# Reshaping a nanobody interface against a DUF2200 protein

The target is a DUF2200 domain-containing protein.

Target sequence: MNTTPKHDEQMAKLTFASVYPHYVTKIEKKGRTKDELHQVIEWLTGFDENKLQELINDKVTFKTFFEKATLNSNAHLIKGVICGYRIEDIQTPLTQQVRYLDKVVDELAKGKKMEKILRSE

Starting nanobody, numbered sequentially along the chain: EVQLVESGGGVVQPGRSLRLSCAASGFAFSSYNMHWVRQAPGKGLEWIGNIETGGETNYNPSLKSLVTISRDDSTNTLYLQMNSLRAEDTAIYYCARGPGDLISFDYWGKGTLVTVSS

In silico complex, binder last:
Amino acid sequence: MNTTPKHDEQMAKLTFASVYPHYVTKIEKKGRTKDELHQVIEWLTGFDENKLQELINDKVTFKTFFEKATLNSNAHLIKGVICGYRIEDIQTPLTQQVRYLDKVVDELAKGKKMEKILRSE
Amino acid sequence: EVQLVESGGGVVQPGRSLRLSCAASGFAFSSYNMHWVRQAPGKGLEWIGNIETGGETNYNPSLKSLVTISRDDSTNTLYLQMNSLRAEDTAIYYCARGPGDLISFDYWGKGTLVTVSS
Repeated sequence: MNTTPKHDEQMAKLTFASVYPHYVTKIEKKGRTKDELHQVIEWLTGFDENKLQELINDKVTFKTFFEKATLNSNAHLIKGVICGYRIEDIQTPLTQQVRYLDKVVDELAKGKKMEKILRSE
Repeated sequence: EVQLVESGGGVVQPGRSLRLSCAASGFAFSSYNMHWVRQAPGKGLEWIGNIETGGETNYNPSLKSLVTISRDDSTNTLYLQMNSLRAEDTAIYYCARGPGDLISFDYWGKGTLVTVSS
């Protein structure tokens, strides 16, 4: 099942910098740390700390964010349902990538062990 | 069918206040976190904040002093109060529905245009 074209277009235009503080708040309320959040984002995207900070400062859209990423080769192991859709069945690549990010942040907030979040071969 | 309809936009002078409404239908409004986002001309979409079930609010820190989000579950209406508006607040304002804490929004409104101009 596909998301709507309008939904995919709006998701692509959402800025990472505007969402980032919400992610920080979400995981800190659950006793996780900003460093752990960065580890998860960096694992998924291939960014180092300097690149991640640059993208936040530049207020890039999610489209640009993932265009610059080298998606972790194990990202396809991120599965499950978000907003009524199986992540693994999403046909729009960018929407799927955003759902990967949202899923791993949710796992961090729910107390999942870091070694389980950072999928390994 | 899930519908979100924003209203209250228009032309307003700098320094003035404006309240936007989002009328929700087709779902159990009180069971969803609700969000506001905006898009200024030539810019990406900017998350403004949310209001959770039960009324807790979270805001984009760059906008926190300018906005207040509220909800009225008895009328299925989401609100955005904006104060001390500036020209840079000119944007299309959208409400969005999110399941739980996620920013993976599943429904968006059509938006309402706010123009801040003297």

Every structure and outcome here comes from prediction, with nothing measured at the bench.

## CDR3 and the target surface from H7 to D102

The first candidate is F105W+D106H, in the nanobody's CDR3 loop. In the starting design, F105 makes a backbone hydrogen bond to target H7, and binder D106 rests against target C83. Predicted affinity falls sharply. The complex can no longer be modelled with confidence, so there are no reliable contacts to say which change is responsible. The starting design remains the parent sequence.

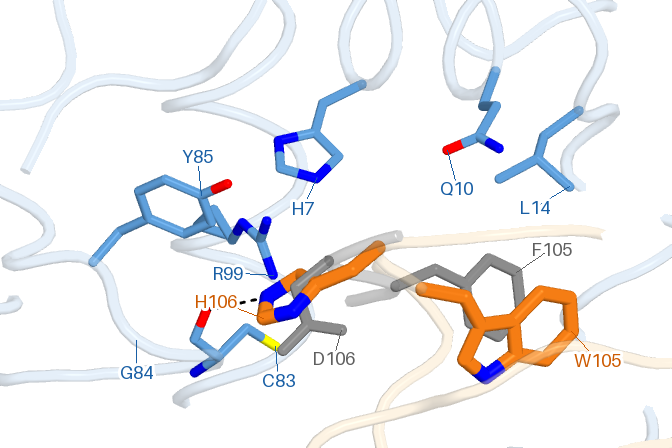
F105W+D106H near target H7, C83 and R99, with old side chains in gray, new ones in orange and target residues in blue. Each close-up shows one of several predicted models, with close polar atoms joined by dashes; the description keeps to bonds found in a majority of the models.

Next comes E56D+S104K. In CDR2, E56 forms a salt bridge with target K29, while S104 in CDR3 hydrogen bonds to target R99 and D102. The result is a steep fall in predicted affinity, and the binding arrangement becomes uncertain. A shorter acid might struggle to reach K29, or a long, positive lysine might sit badly beside R99, but the two effects cannot be separated.

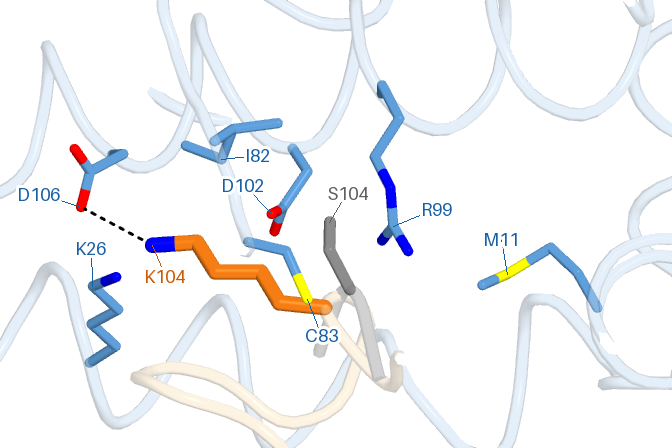
S104K among target I82, C83, R99 and D102.

F105D changes only the binder phenylalanine whose backbone bonds to target H7. Predicted affinity falls far below that of the parent sequence, with no dependable placement of the nanobody. Aspartate has the same backbone groups, so the likely problem is trading a large hydrophobic side chain for a small charged one.

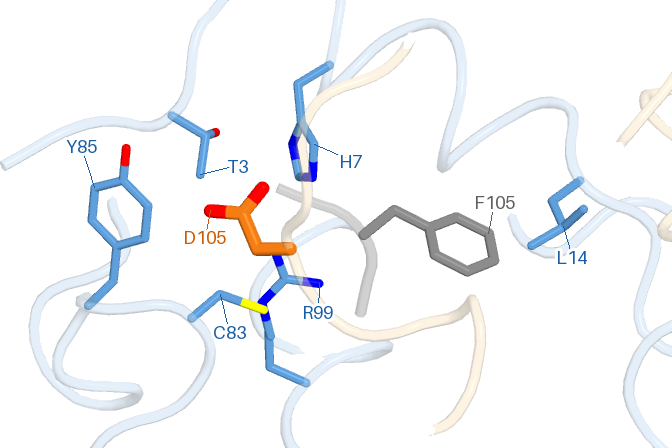
F105D laid onto the earlier design's pose, near target H7, L14 and R99.

I103N puts a polar amide in place of a CDR3 isoleucine that nestles against target V19, H22 and Y23. Here predicted affinity falls. The asparagine still meets V19 and H22 but loses Y23, and the binder also gives up packing against target R99 and C83, despite a new backbone bond to R99. This patch of valine and aromatic rings probably prefers a hydrophobic partner.

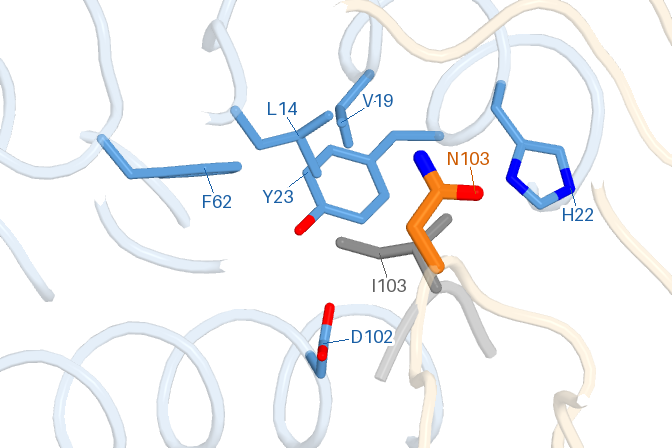
I103N beside target V19, H22, Y23 and F62.

Near the start of CDR3, P99G removes a proline that leans on target C83. Predicted affinity rises, and this candidate becomes the parent sequence. Glycine only grazes C83, while binder N58, over in CDR2, gains contact with target H22. The local contacts do not explain the gain, though a more flexible backbone may let the loop settle more comfortably.

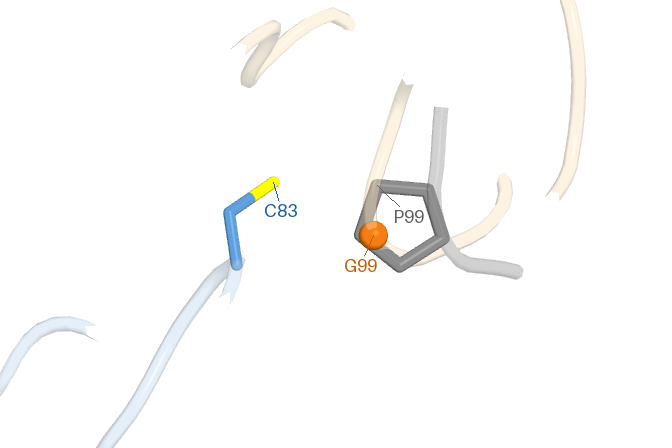
P99G next to target C83.

## CDR2 and the helix carrying target H22

N58Y replaces that CDR2 asparagine, which now lies against target H22. The change brings a rise in predicted affinity and is carried forward. Tyrosine stretches along target H22, T25 and K26 and hydrogen bonds to K29. Its ring probably covers helix surface that asparagine cannot, while still offering a polar tip. CDR3 adjusts too: L102 picks up target Y23 and V105, and D101 lets go of target H22 and K26.

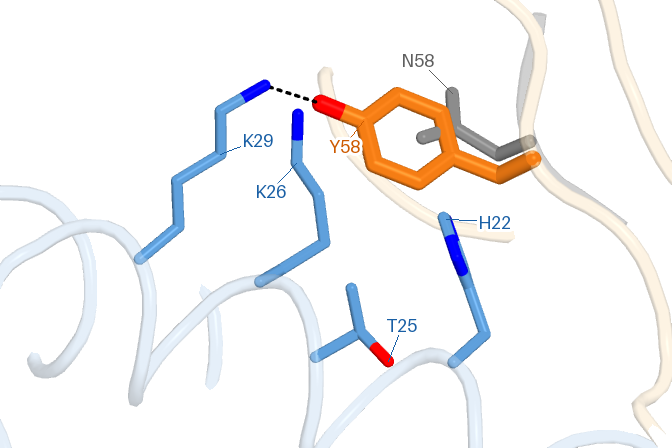
N58Y alongside target H22, T25, K26 and K29.

N50L+S104N spans two loops. N50 in CDR2 only brushes target H22, whereas S104 in CDR3 sits against target R99 and hydrogen bonds to target D102 through both backbone and side chain. Predicted affinity falls a long way. The leucine does reach H22, and the asparagine touches target I82 and C83 and bonds to R99, but this position's bonds to D102 disappear. Their loss may outweigh the added packing, although neither change is tested alone.

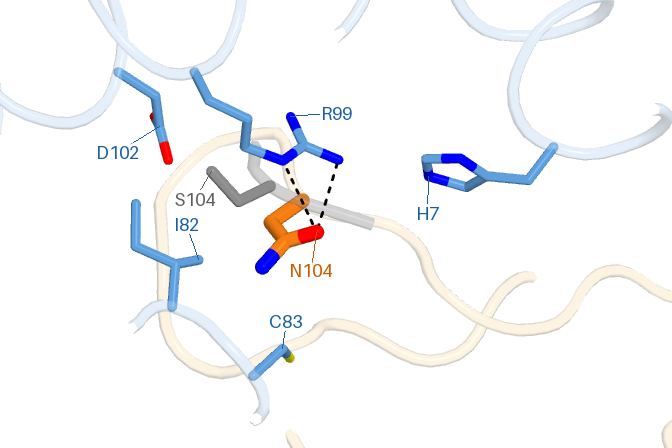
S104N with target I82, C83, R99 and D102.

## CDR3 along the target's D102 helix and C83 loop

L102I moves the branch point of a binder leucine that touches target Y23, K26, D102, V105 and D106. Predicted affinity holds about level, so the parent sequence keeps its leucine. Isoleucine covers much the same surface, adds target H22 and meets D102 through a backbone hydrogen bond. The site seems to accept either shape of this hydrophobic side chain.

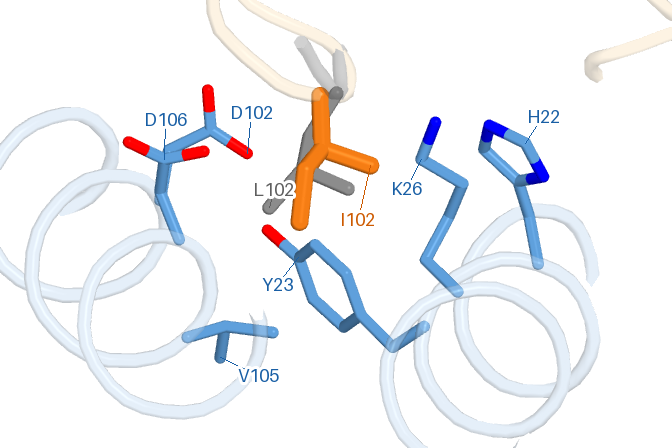
L102I amid target H22, Y23, K26, V105 and D106.

D106N neutralizes the binder aspartate that rests on target C83, and predicted affinity falls. The asparagine keeps that contact and even adds a hydrogen bond to the C83 backbone, so the contacts offer no explanation. Perhaps the negative charge is useful at longer range.

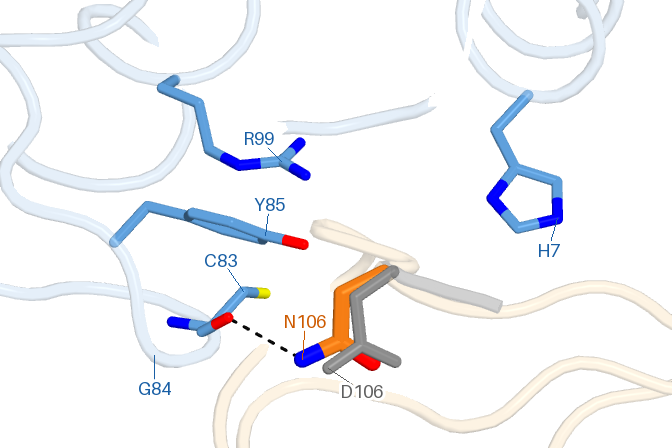
Binder D106N near target C83, G84, Y85 and R99.

At the end of CDR3, Y107R swaps out a tyrosine that has no consistent partner on the target. There is essentially no movement in predicted affinity, and the change is not kept. Arginine only skims target Y85, which suggests a position at the edge of the interface.

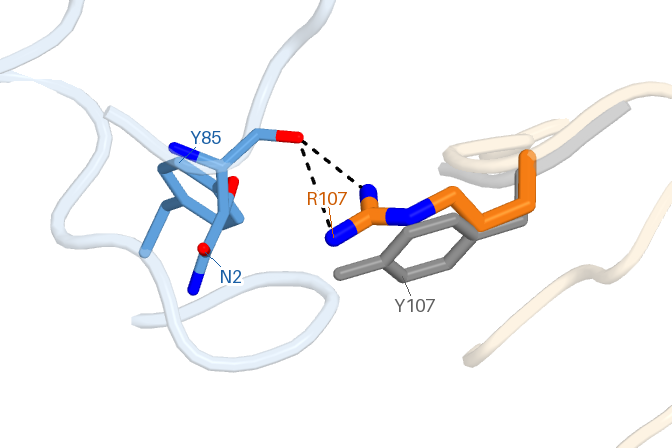
Y107R with target N2 and Y85.

D101E+L102I alters neighbors in CDR3. Binder D101 sits close to target D106, another negative charge, and binder L102 lies between the helices carrying target Y23 and V105. With this pair, predicted affinity rises, and both changes enter the parent sequence.

The longer glutamate forms a salt bridge with target K103 and touches target I82 and D106, though the like charges remain close. Isoleucine makes the same contacts as it does alone. Because L102I by itself is neutral, the glutamate's extra reach is the likely source of the gain, possibly with help from its new neighbor.

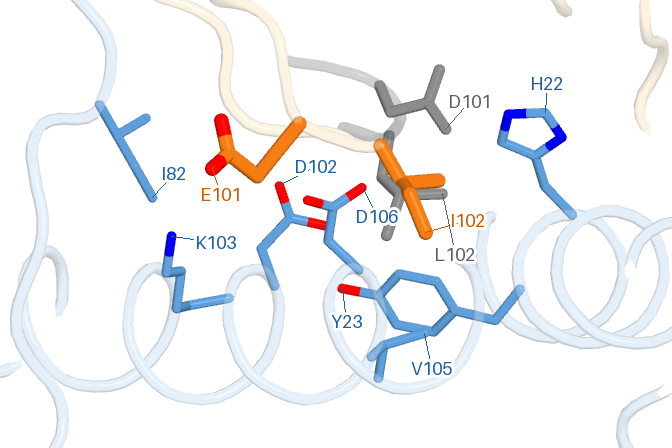
D101E+L102I among target Y23, I82, D102, K103 and D106.

## Packing and charge around target K26 and M11

Y58W enlarges the CDR2 ring that covers target H22, T25 and K26 and hydrogen bonds to K29. Predicted affinity is about unchanged, and tyrosine stays. Tryptophan lies along the same stretch, touching K29 without the hydrogen bond. Aromatic coverage of the helix therefore seems more important than that particular bond.

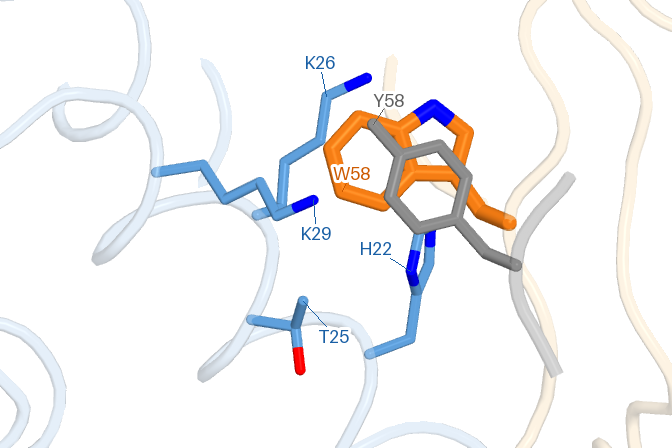
Y58W alongside target H22, T25, K26 and K29.

I102K introduces a positive charge where the binder's isoleucine contacts target H22, Y23, K26, V105 and D106 and makes a backbone bond to D102. A large fall in predicted affinity follows. Lysine gains a salt bridge with target D106, but loses the backbone bond and the packing against H22, Y23, K26 and V105. It also approaches the positive target K110. The new ion pair is apparently poor compensation for leaving a hydrophobic seat.

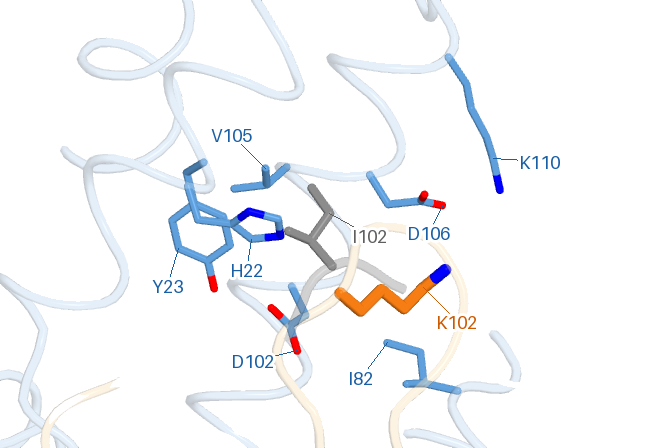
I102K near target Y23, D102, D106 and K110.

F105L revisits the CDR3 phenylalanine, which in this parent sequence touches target M11 and makes backbone bonds to target H7 and R99. Predicted affinity stays roughly where it is, and phenylalanine is retained. Leucine preserves the M11 contact without those bonds, while binder Y107 and W108 make new contacts with H7. Taken with F105D, this suggests that the position needs hydrophobic bulk more than an aromatic ring.

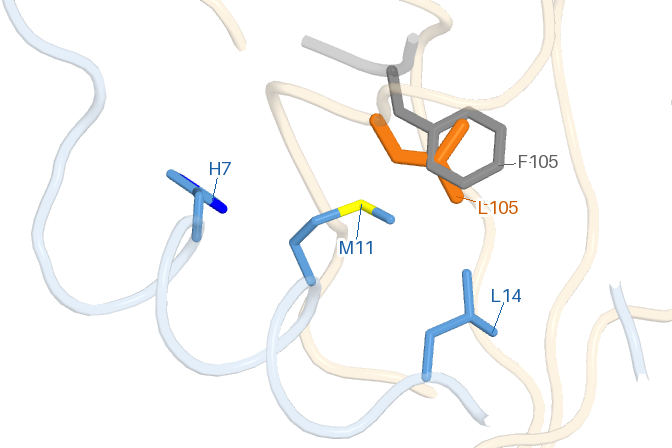
F105L beside target H7, M11 and L14.

I102V+S104T removes a carbon from one CDR3 side chain and adds one to another. The isoleucine reaches from target H22 and Y23 across to V105, and the serine lies against target R99 while bonding to D102. Predicted affinity falls steeply.

Valine no longer reaches V105, whereas threonine keeps the serine's contacts. Elsewhere, hydrogen bonds from binder Y58 to target K29 and from binder F105 to target R99 are lost. Small changes in shape may shift a closely fitted loop, but neither can be singled out.

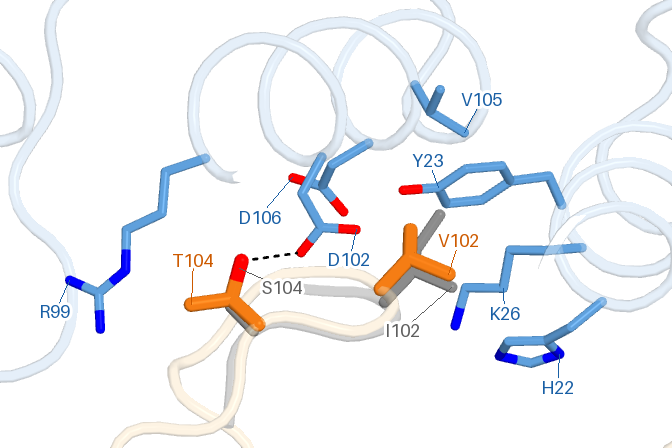
I102V+S104T with target Y23, R99, D102 and V105.

In CDR2, E52L replaces a glutamate that forms a salt bridge with target K26. Predicted affinity falls, leaving the parent sequence as it is. Leucine finds no lasting contact with the target, so the missing charge pair is the probable cause.

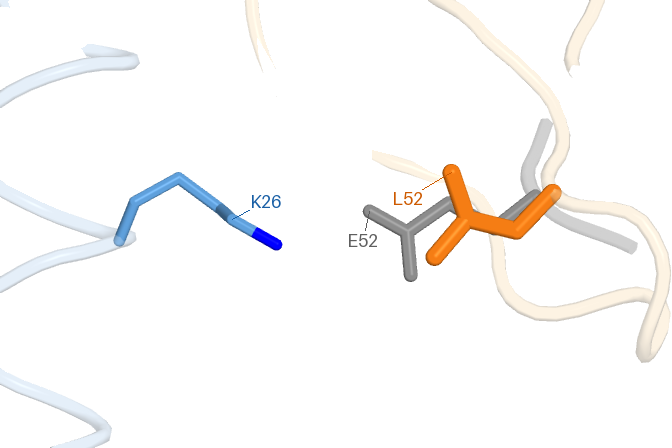
E52L next to target K26.

## The whole interface

The best design carries N58Y+P99G+D101E+L102I. Its interface is modelled with confidence, and its predicted affinity is far above that of the starting nanobody.

Final sequence: EVQLVESGGGVVQPGRSLRLSCAASGFAFSSYNMHWVRQAPGKGLEWIGNIETGGETYYNPSLKSLVTISRDDSTNTLYLQMNSLRAEDTAIYYCARGGGEIISFDYWGKGTLVTVSS

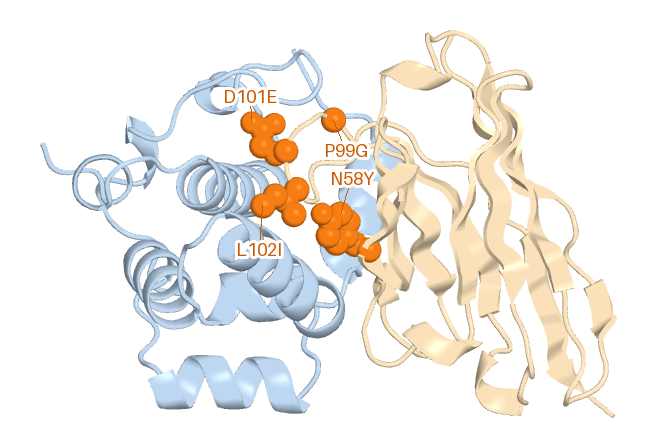
The final complex, with the target in pale blue, the binder in pale orange and the side chains that differ from the start as orange spheres.

The predictions favor a hydrophobic center in CDR3: isoleucine or leucine at 102 to span target Y23 and V105, isoleucine at 103 against target V19 and Y23, and phenylalanine or leucine at 105 against target M11. They also favor glycine over proline at binder position 99, and a large aromatic at 58 along the target's H22 helix. Framework residues L45, W47 and W108 contact the target as well, but their preferences are untested.

Around that center, the predictions favor acids that can reach the target's lysines. Binder E52 pairs with K26, E56 with K29 and E101 with K103. Aspartate is also preferred to asparagine at binder position 106. Serine, bonded to target D102, is the safest choice at 104: every candidate that replaces it loses much predicted affinity, although each carries a second change.

The changes to avoid, as modelled, are polar or charged side chains at binder positions 102, 103 and 105, and removal of the acids at 52 and 106. An added hydrogen bond or salt bridge does not guarantee higher predicted affinity, especially when it costs existing packing.